# Nanobody design against a Sphaerotilaceae response regulator

Target, a response regulator from Sphaerotilaceae: MNTTDAALPVLVVGADRATAELLREWLADSGCAVEEDPSRGSGPGRYALIVVDVPYPRQGKTEPLQRMAHEYPGTPVIALSPTFHPSVEPSGEAARALGVHAVLPKPLHRGTLVAAAHRLLQLPPPPP

Starting nanobody (VHH): DVQLVESGGGLVQPGGSLRLSCAYSGSTFNIHFMDWYRQAPGKERELVAGINIAGTGYADSTNYADSVKGRFTISRDSAKNTVYLQMNSLKPEDTAVYYCNALRGLFGRALEYWGQGTQVTVSS

The predicted pose of the binder on its target:
């Protein structure tokens, strides 16, 4: 068996530069490689997790979420928005209403982002 | 560790069909993708078809190289820990060694696993 080191591909959609760089940095420690544009990436164009920055999801501006569900069925999606309540349950009613697997409020916190990503990626605990 | 065992390759005439199998075993927790790649003599290994098997409440999702869309179908039988590549309407340019590949997530990194390959020859 041939085994090589790799990274889990994560797509980030709609985020500004600062948010995308934070996501890239924070998820790299979890073994993930972030892409922002599937057409310009060097990978096979598929993803283990998708993160979508959606500024006004309750006002029907959810087209990026619908596009991701159509293009990448079966891939877990985290929606980010400054309009989510700071105490929103990531996998609660708001996530279900949007048809995503988690929602996180902006401004982002490393701990909550990494925890949601690890849960959705089903990452095993660190080795002893 | 993950073990991948391919089978089902062989010699077939143009227009014919073959079904490749890739059985996966061992430490198979958190395999996200299973892929078929192929490599013809003198060419680089290329992705043929892939399937997302992490599946958290949705059906498995698939993707295909443009050159095989409509002719090849990737599928999974999770009860048998096996991924299949059904190849129809085979052409001489499909001749290659076909490799099964798995991408598995671990804490802090990911690993890719490769099978030994199975030869597919499409010739009159």
């Amino acid at each position: 068996m041939n085994t090589t080191d790799a990274a889990l591909p994560v797509l980030v959609v709609g985020a500004d530069r600062a948010t995308a760089e934070l996501l890239r940095e924070w998820l790299a420690d979890s073994g993930c490689a972030v892409e922002e544009d599937p057409s310009r990436g060097s990978g096979p164009g598929r993803y283990a997790l998708i993160v979508v920055d959606v500024p006004y999801p309750r006002q029907g501006k959810t087209e990026p979420l619908q596009r991701m569900a159509h293009e990448y069925p079966g891939t877990p999606v985290i929606a980010l928005s400054p309009t989510f309540h700071p105490s929103v349950e990531p996998s609660g009613e708001a996530a279900r209403a949007l048809g995503v697997h988690a929602v996180l409020p902006k401004p982002l916190h490393r701990g909550t982002l990494v925890a949601a990503a690890h849960r959705l990626l089903q990452l095993p605990p660190p080795p002893p | 560790d993950v073990q991948l065992v391919e089978s089902g390759g062989g010699l077939v005439q143009p227009g014919g069909s073959l079904r490749l199998s890739c059985a996966y075993s061992g430490s198979t927790f958190n395999i996200h993708f299973m892929d078929w790649y192929r490599q013809a003599p003198g060419k680089e290994r290329e992705l043929v078809a892939g399937i997302n098997i992490a599946g958290t409440g949705y059906a498995d999702s698939t993707n295909y190289a443009d050159s095989v869309k409509g002719r090849f179908t990737i599928s999974r039988d999770s009860a048998k820990n096996t991924v299949y590549l059904q190849m129809n309407s085979l052409k001489p340019e499909d001749t290659a060694v076909y490799y099964c590949n798995a991408l598995r997530g671990l804490f802090g990194r990911a690993l890719e696993y490769w099978g030994q390959g199975t030869q597919v020859t499409v010739s009159s």

The site comprised the target's N-terminal stretch up to P9, the loop around R46, a patch at P73 and H101, and the region from H118 into the proline-rich tail. In the starting model, CDR3 and the adjoining framework ran along the N-terminal stretch, with binder A110, E112 and W114 making backbone hydrogen bonds to target A6, T4 and N2. In CDR1, H32 lay against target L8 and L121, F33 covered target P9 and R46 through A48, and D35 formed a salt bridge with target R46.

All structures and outcomes here were computed predictions, and none was confirmed by experiment. Residues are numbered sequentially along each chain, not by an antibody scheme. Each variant was built on and compared with the baseline, the best design up to that point.

## CDR3 and the residues near target R46

The first variant combined G105F, R109L and Y113P in CDR3. Binder G105 had grazed target L8, L123 and P124, R109 had formed a salt bridge with target D5, and Y113 had rested on target T3. Predicted affinity fell sharply, and the starting design remained the baseline. The variant could not be placed reliably on the target. Losing the salt bridge, crowding a glycine position or putting proline into a paired backbone could each have contributed.

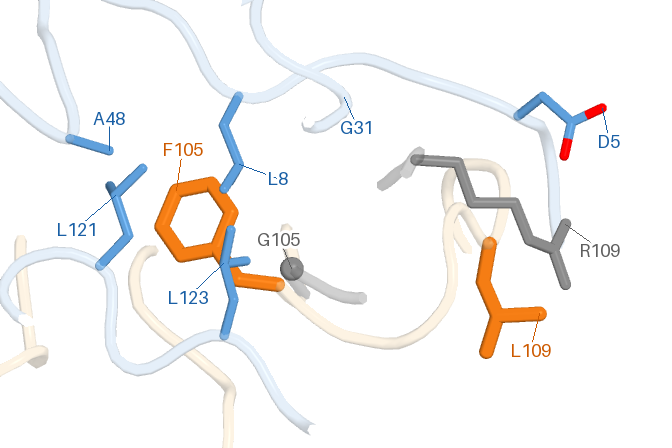
G105F and R109L laid onto the earlier pose near target D5, L8, L121 and L123, with old side chains gray, new ones orange and target residues blue. Throughout, dashed lines are the polar contacts of just the one model drawn; the text counts only contacts that most of the models share.

G55S replaced a CDR2 glycine that had no consistent contact with the target. The variant ranked about the same and was not kept. The serine only brushed target Q122, apparently too little to matter.

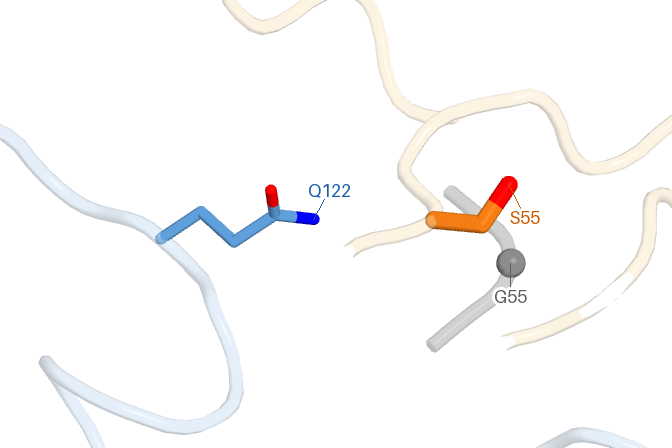
G55S beside target Q122.

D35L, G50P and N52Q came together. Binder D35 had held the salt bridge to target R46, G50 had lightly touched that arginine, and N52 had skimmed target Y47, G74 and T75. This variant was predicted to bind far worse and was dropped. No dependable pose emerged. Leucine may have left the arginine without a charge partner, or proline may have distorted the start of CDR2.

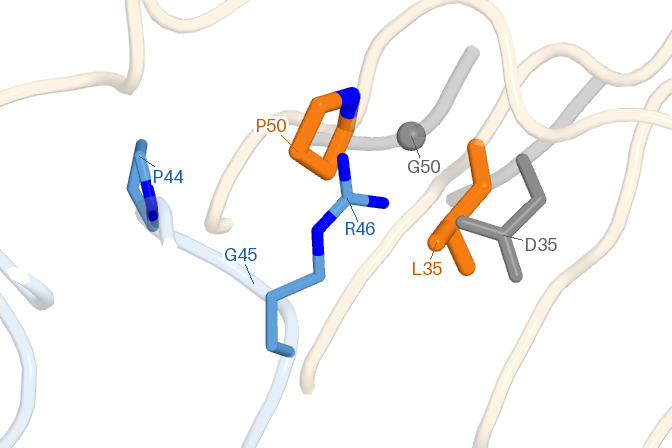
G50P and D35L with target P44, G45 and R46.

## The paired strand and the rim of the site

E112S changed a CDR3 residue whose backbone was hydrogen-bonded to that of target T4. Predicted affinity rose, and the variant became the baseline. Serine made the same bond, so the contacts did not explain the gain. One possibility is that removing a negative charge suited a target stretch that carries the acidic D5.

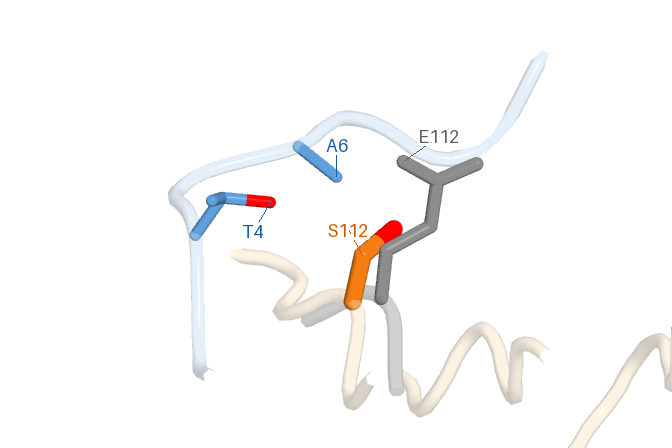
E112S alongside target T4 and A6.

In CDR2, T56S removed a methyl group from a residue in marginal contact with target L120 and Q122. The ranking hardly moved, and T56 was retained. Serine still grazed target Q122, while binder Y58 lost its packing against target H101. Neither the methyl group nor that packing appeared to count for much.

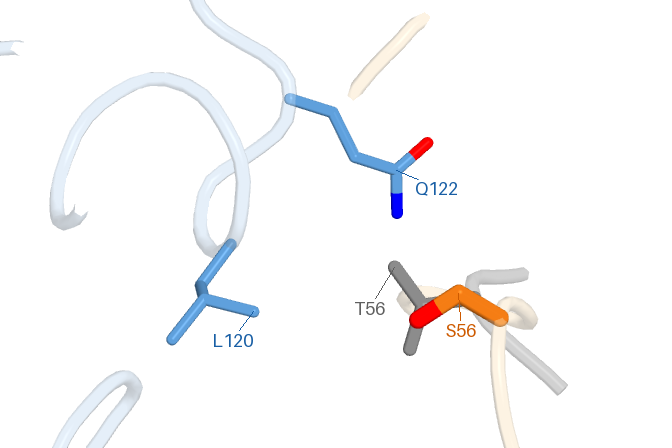
T56S near target L120 and Q122.

Y113R replaced the CDR3 tyrosine that lay against target T3. The variant ranked worse, so the tyrosine stayed. Arginine made a hydrogen bond to target T3 in place of the packing. A polar bond from a flexible side chain, competing with water, was probably worth less than the broad face of a ring.

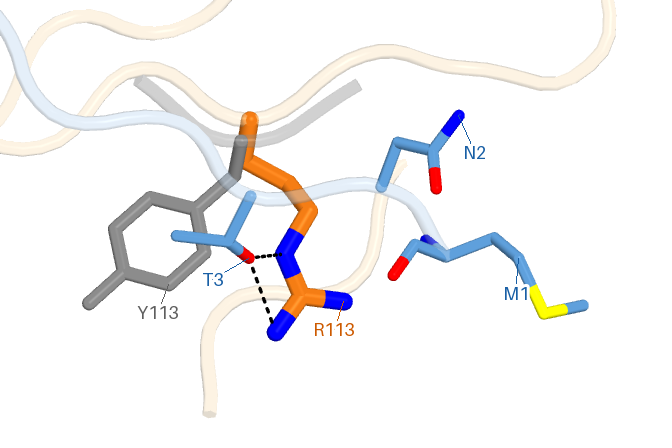
Y113R with target M1, N2 and T3.

The next variant carried N30D, Y58T and G108N. In the baseline, binder N30 only brushed target Q122 and P124, Y58 lay across target G74, P76 and H101, and G108 skimmed target D29, S30 and G31. Predicted affinity was essentially unchanged, and the baseline stood. Binder D30 grazed target P124, T58 had no steady partner, and N108 gained a backbone hydrogen bond with target G31. Elsewhere, binder N63 settled against target P44, while F107 came away from target H118 and P125. The gains and losses may have cancelled.

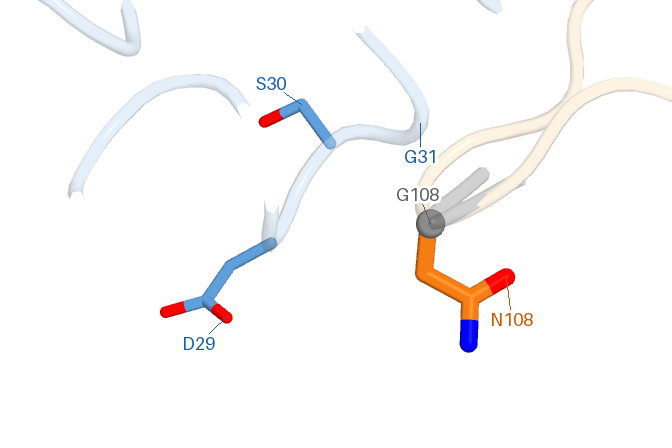
G108N facing target D29, S30 and G31.

## CDR2 and the target's G74 loop

F29S, G55S and T56I were introduced together. Binder F29 had no steady target contact, G55 grazed target Q122, and T56 grazed target L120 and Q122. The variant was predicted to bind better, and all three replacements entered the baseline. Binder S29 still had no partner, but S55 now lay against target G74. I56 made a backbone hydrogen bond with that glycine and packed against target P76 and H101, while binder Y58 left H101. The shift of CDR2 onto this patch plausibly explained the gain. G55S alone had been neutral earlier, and no single replacement could be credited.

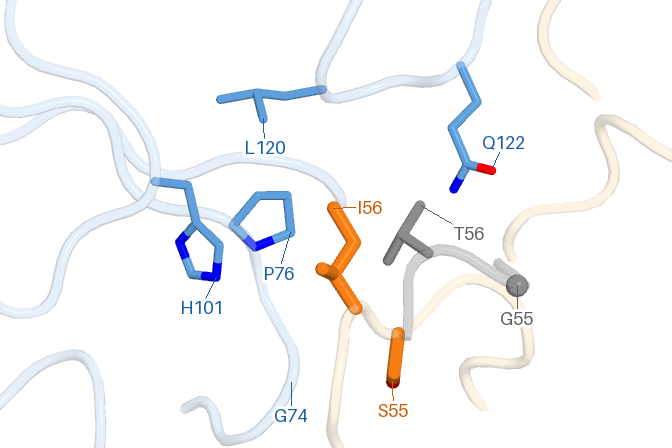
T56I and G55S, with the old binder laid onto the new pose, among target G74, P76, H101, L120 and Q122.

S55G, I56E and G108S followed. Binder S55 and I56 had both engaged target G74, I56 had also covered target P76 and H101, and G108 had lightly touched target D29 through G31. Predicted affinity fell steeply, and the variant was discarded. Its position on the target was uncertain. A charged glutamate may have been a poor match for the surface that isoleucine had covered, though that replacement was not tested alone.

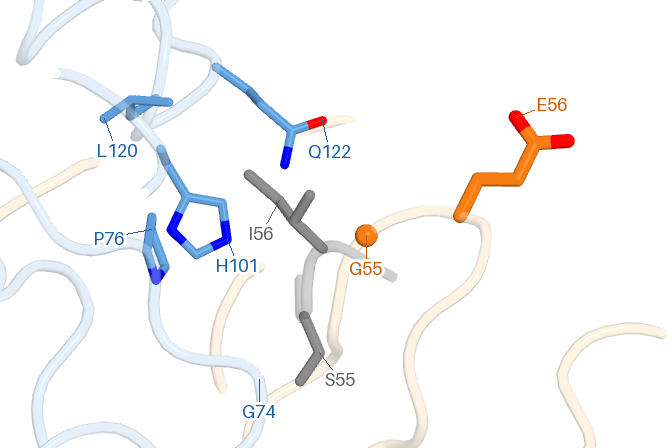
I56E and S55G laid onto the earlier pose, with target G74, P76, H101, L120 and Q122.

## CDR1 and binder position 112

Another variant joined N30G, A54G and S112E. Binder N30 had rested on target P124, A54 had brushed target Q122, and S112 had paired with the backbone of target T4. It ranked far worse and was not kept. G30 made only faint contact with target Q122 and P124, the G54 backbone bonded to Q122, and E112 preserved the T4 bond. Binder N63 gained a hydrogen bond to target R46, but A110 lost its packing on target A6 and W114 its hydrogen bond to target T4. This loosening along the strand fitted the earlier preference for serine over glutamate, although two added glycines could also have made the loops too mobile.

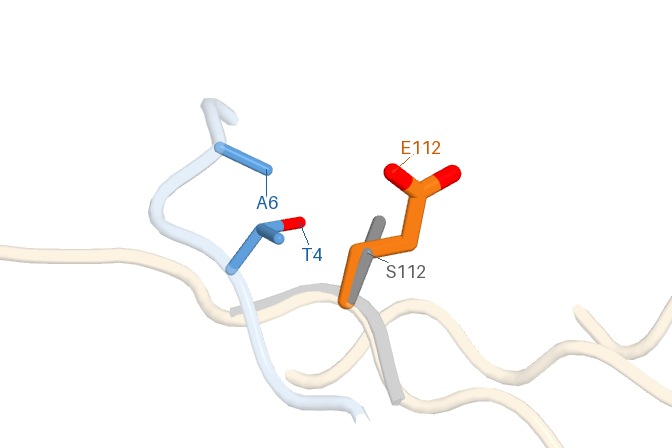
S112E alongside target T4 and A6.

H32A, Y58L and S112A were tried as a set. Binder H32 had packed against target L8 and L121 and bonded to the L121 backbone, Y58 had lain on target G74, and S112 had paired with target T4. The variant was predicted to bind worse, leaving the baseline in place. A32 scarcely reached target L8, L58 had no steady contact, and A112 kept the backbone bond. Binder S61 gained a hydrogen bond to the backbone of target P73, and F107 left target P125. Losing the two ring side chains was a likely cause, but their shares could not be separated.

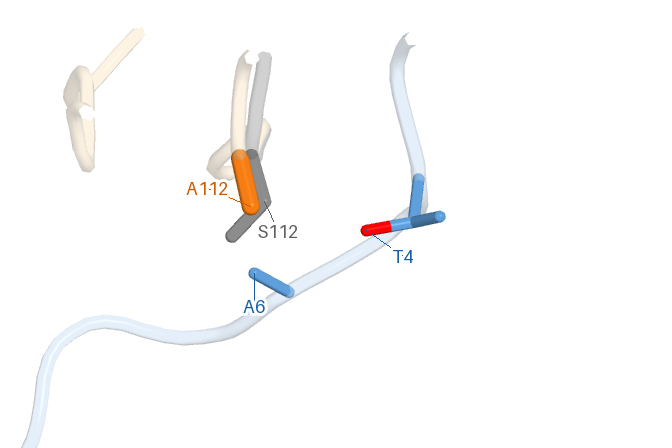
S112A alongside target T4 and A6.

N30G, S55G and S112R altered binder residues that had contacted target P124, G74 and the T4 backbone, respectively. Predicted affinity stayed about level, and the variant was not adopted. G30 had no steady contact and G55 only grazed target G74. R112 kept the backbone bond and added packing on target A6, but brought its positive charge close to target R46, which also gained a hydrogen bond from binder N63. The added contacts may have offset the repulsion and the lost packing.

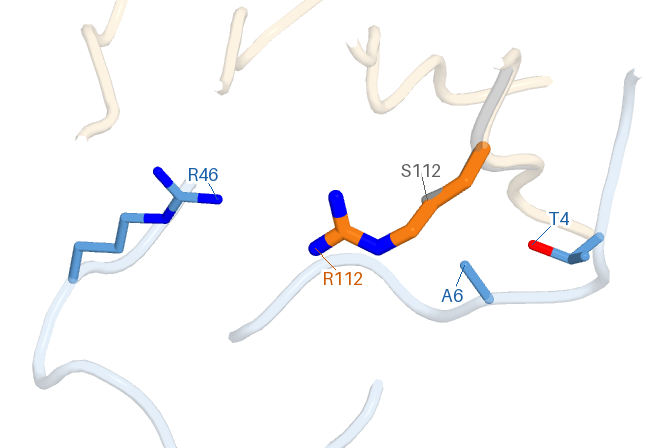
S112R with target T4, A6 and R46.

## The surface around target L8 and Y47

H32D, L106V and A110G came next. Binder H32 had engaged target L8 and L121, and L106 had skimmed target S30, L123 and P124. Binder A110 had bonded to the backbone of target A6 while packing against A6, A7 and L8. The variant ranked far worse and was set aside. It had no reliable pose. A charge beside two leucines was probably unfavorable, and glycine at 110 may have cost both packing and backbone stiffness.

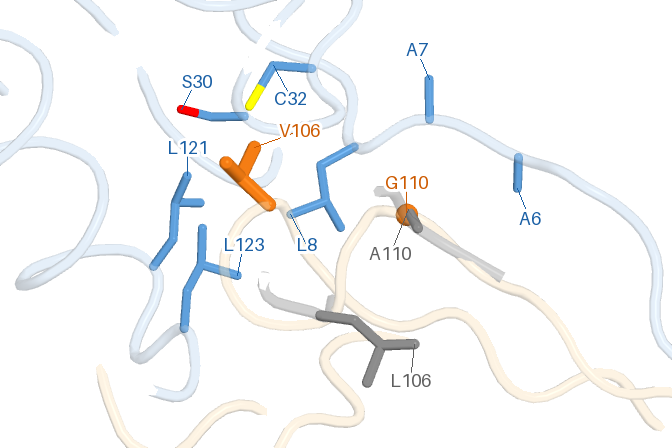
A110G and L106V laid onto the earlier pose near target A6, A7, L8, S30 and L123.

N52L, G108L and S112V placed aliphatic side chains at three binder positions. N52 had lightly touched target Y47 and T75, G108 had grazed target D29 through G31, and S112 had paired with target T4. Predicted affinity fell a long way, and none was retained. The complex could not be modelled with confidence, so contacts offered no explanation. Leucine at 108 may have crowded the target or altered the turn of CDR3.

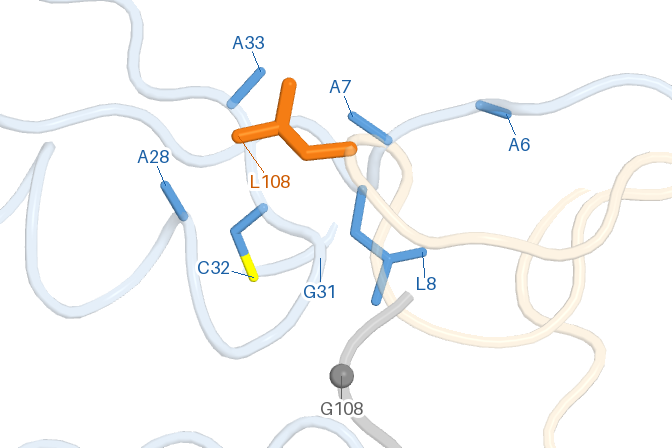
G108L laid onto the earlier pose near target A6 to L8, A28 and G31 to A33.

N30G, N52K and R104K changed one residue in each CDR. Binder N30 had rested on target P124, N52 had brushed target Y47 and T75, and R104 had no steady contact. This variant ranked better and became the baseline. G30 grazed target Q122, K52 lightly touched target Y47, A48, G74 and T75, and K104 remained without a partner. The clearer changes lay elsewhere: binder S55 gained hydrogen bonding to the backbone of target G74, and N63 bonded to target R46. The replacements may have acted indirectly by letting CDR2 settle, though none was isolated.

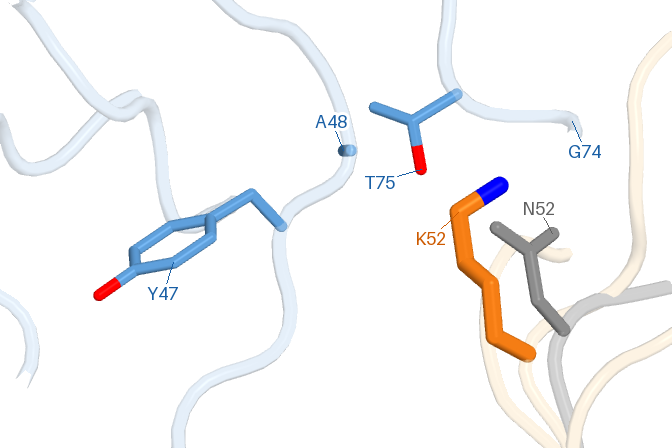
N52K among target Y47, A48, G74 and T75.

F33L, I51S and S112T were then combined. Binder F33 had covered target P9, R46, Y47 and A48, I51 had grazed R46, and S112 had paired with target T4. The variant was predicted to bind far worse and was not kept. L33 packed only against target R46, S51 had no steady contact, and T112 added a hydrogen bond to target T4 beside the backbone one. Binder K52 gained packing on target G45 and a bond to T75. However, binder L47 and L103 came away from target P44 and A6, and S55 lost its backbone pairing with target G74. The new polar bonds apparently could not make up for the missing ring and the wider loosening, to which I51S may have contributed.

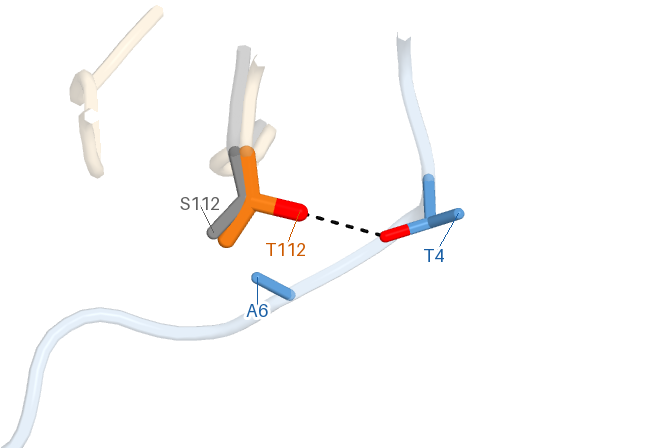
S112T alongside target T4 and A6.

## The whole interface

The best design carried F29S, N30G, N52K, G55S, T56I, R104K and E112S. It ranked far better than the start, and its interface was predicted with confidence.

Final sequence: DVQLVESGGGLVQPGGSLRLSCAYSGSTSGIHFMDWYRQAPGKERELVAGIKIASIGYADSTNYADSVKGRFTISRDSAKNTVYLQMNSLKPEDTAVYYCNALKGLFGRALSYWGQGTQVTVSS

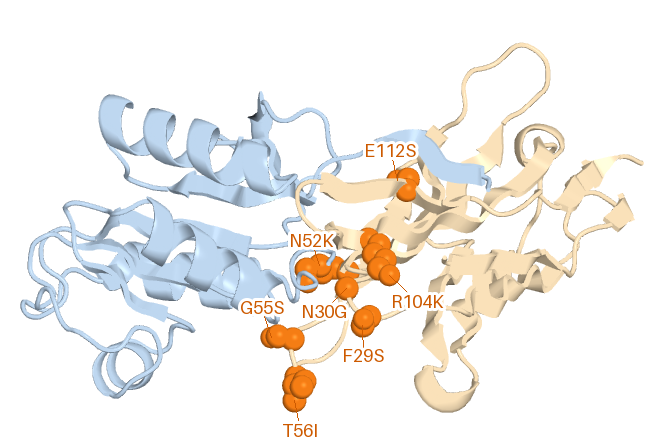
The final complex, with the target pale blue, the binder pale orange and side chains that differ from the start as orange spheres.

The predictions favored keeping the CDR1 core: histidine at 32 against target L8, A48 and L121, an aromatic ring at 33 over target P9 and the R46 loop, and an acid at 35 opposite target R46. Every variant that altered one of these ranked worse, though always with other replacements present. Framework L47 and N63 added contacts to the same target loop.

Along the target's N-terminal strand, the favored design paired backbones through binder A110, S112 and W114, with L103 against target A6 and L8 and F107 on the proline tail. Single replacements gave the firmest evidence: serine ranked above glutamate at 112, and tyrosine above arginine at 113. In CDR2, a small polar S55 and an aromatic Y58 met the target's G74 loop. The nonpolar I56 arrived with a gain, although it was not among the final model's main contacts.

The predictions argued against acids at binder positions 32, 56 and 112, proline at 50 or 113, and trading ring packing for an extra hydrogen bond. Apart from the results at 112 and 113, these cautions rested on combined replacements.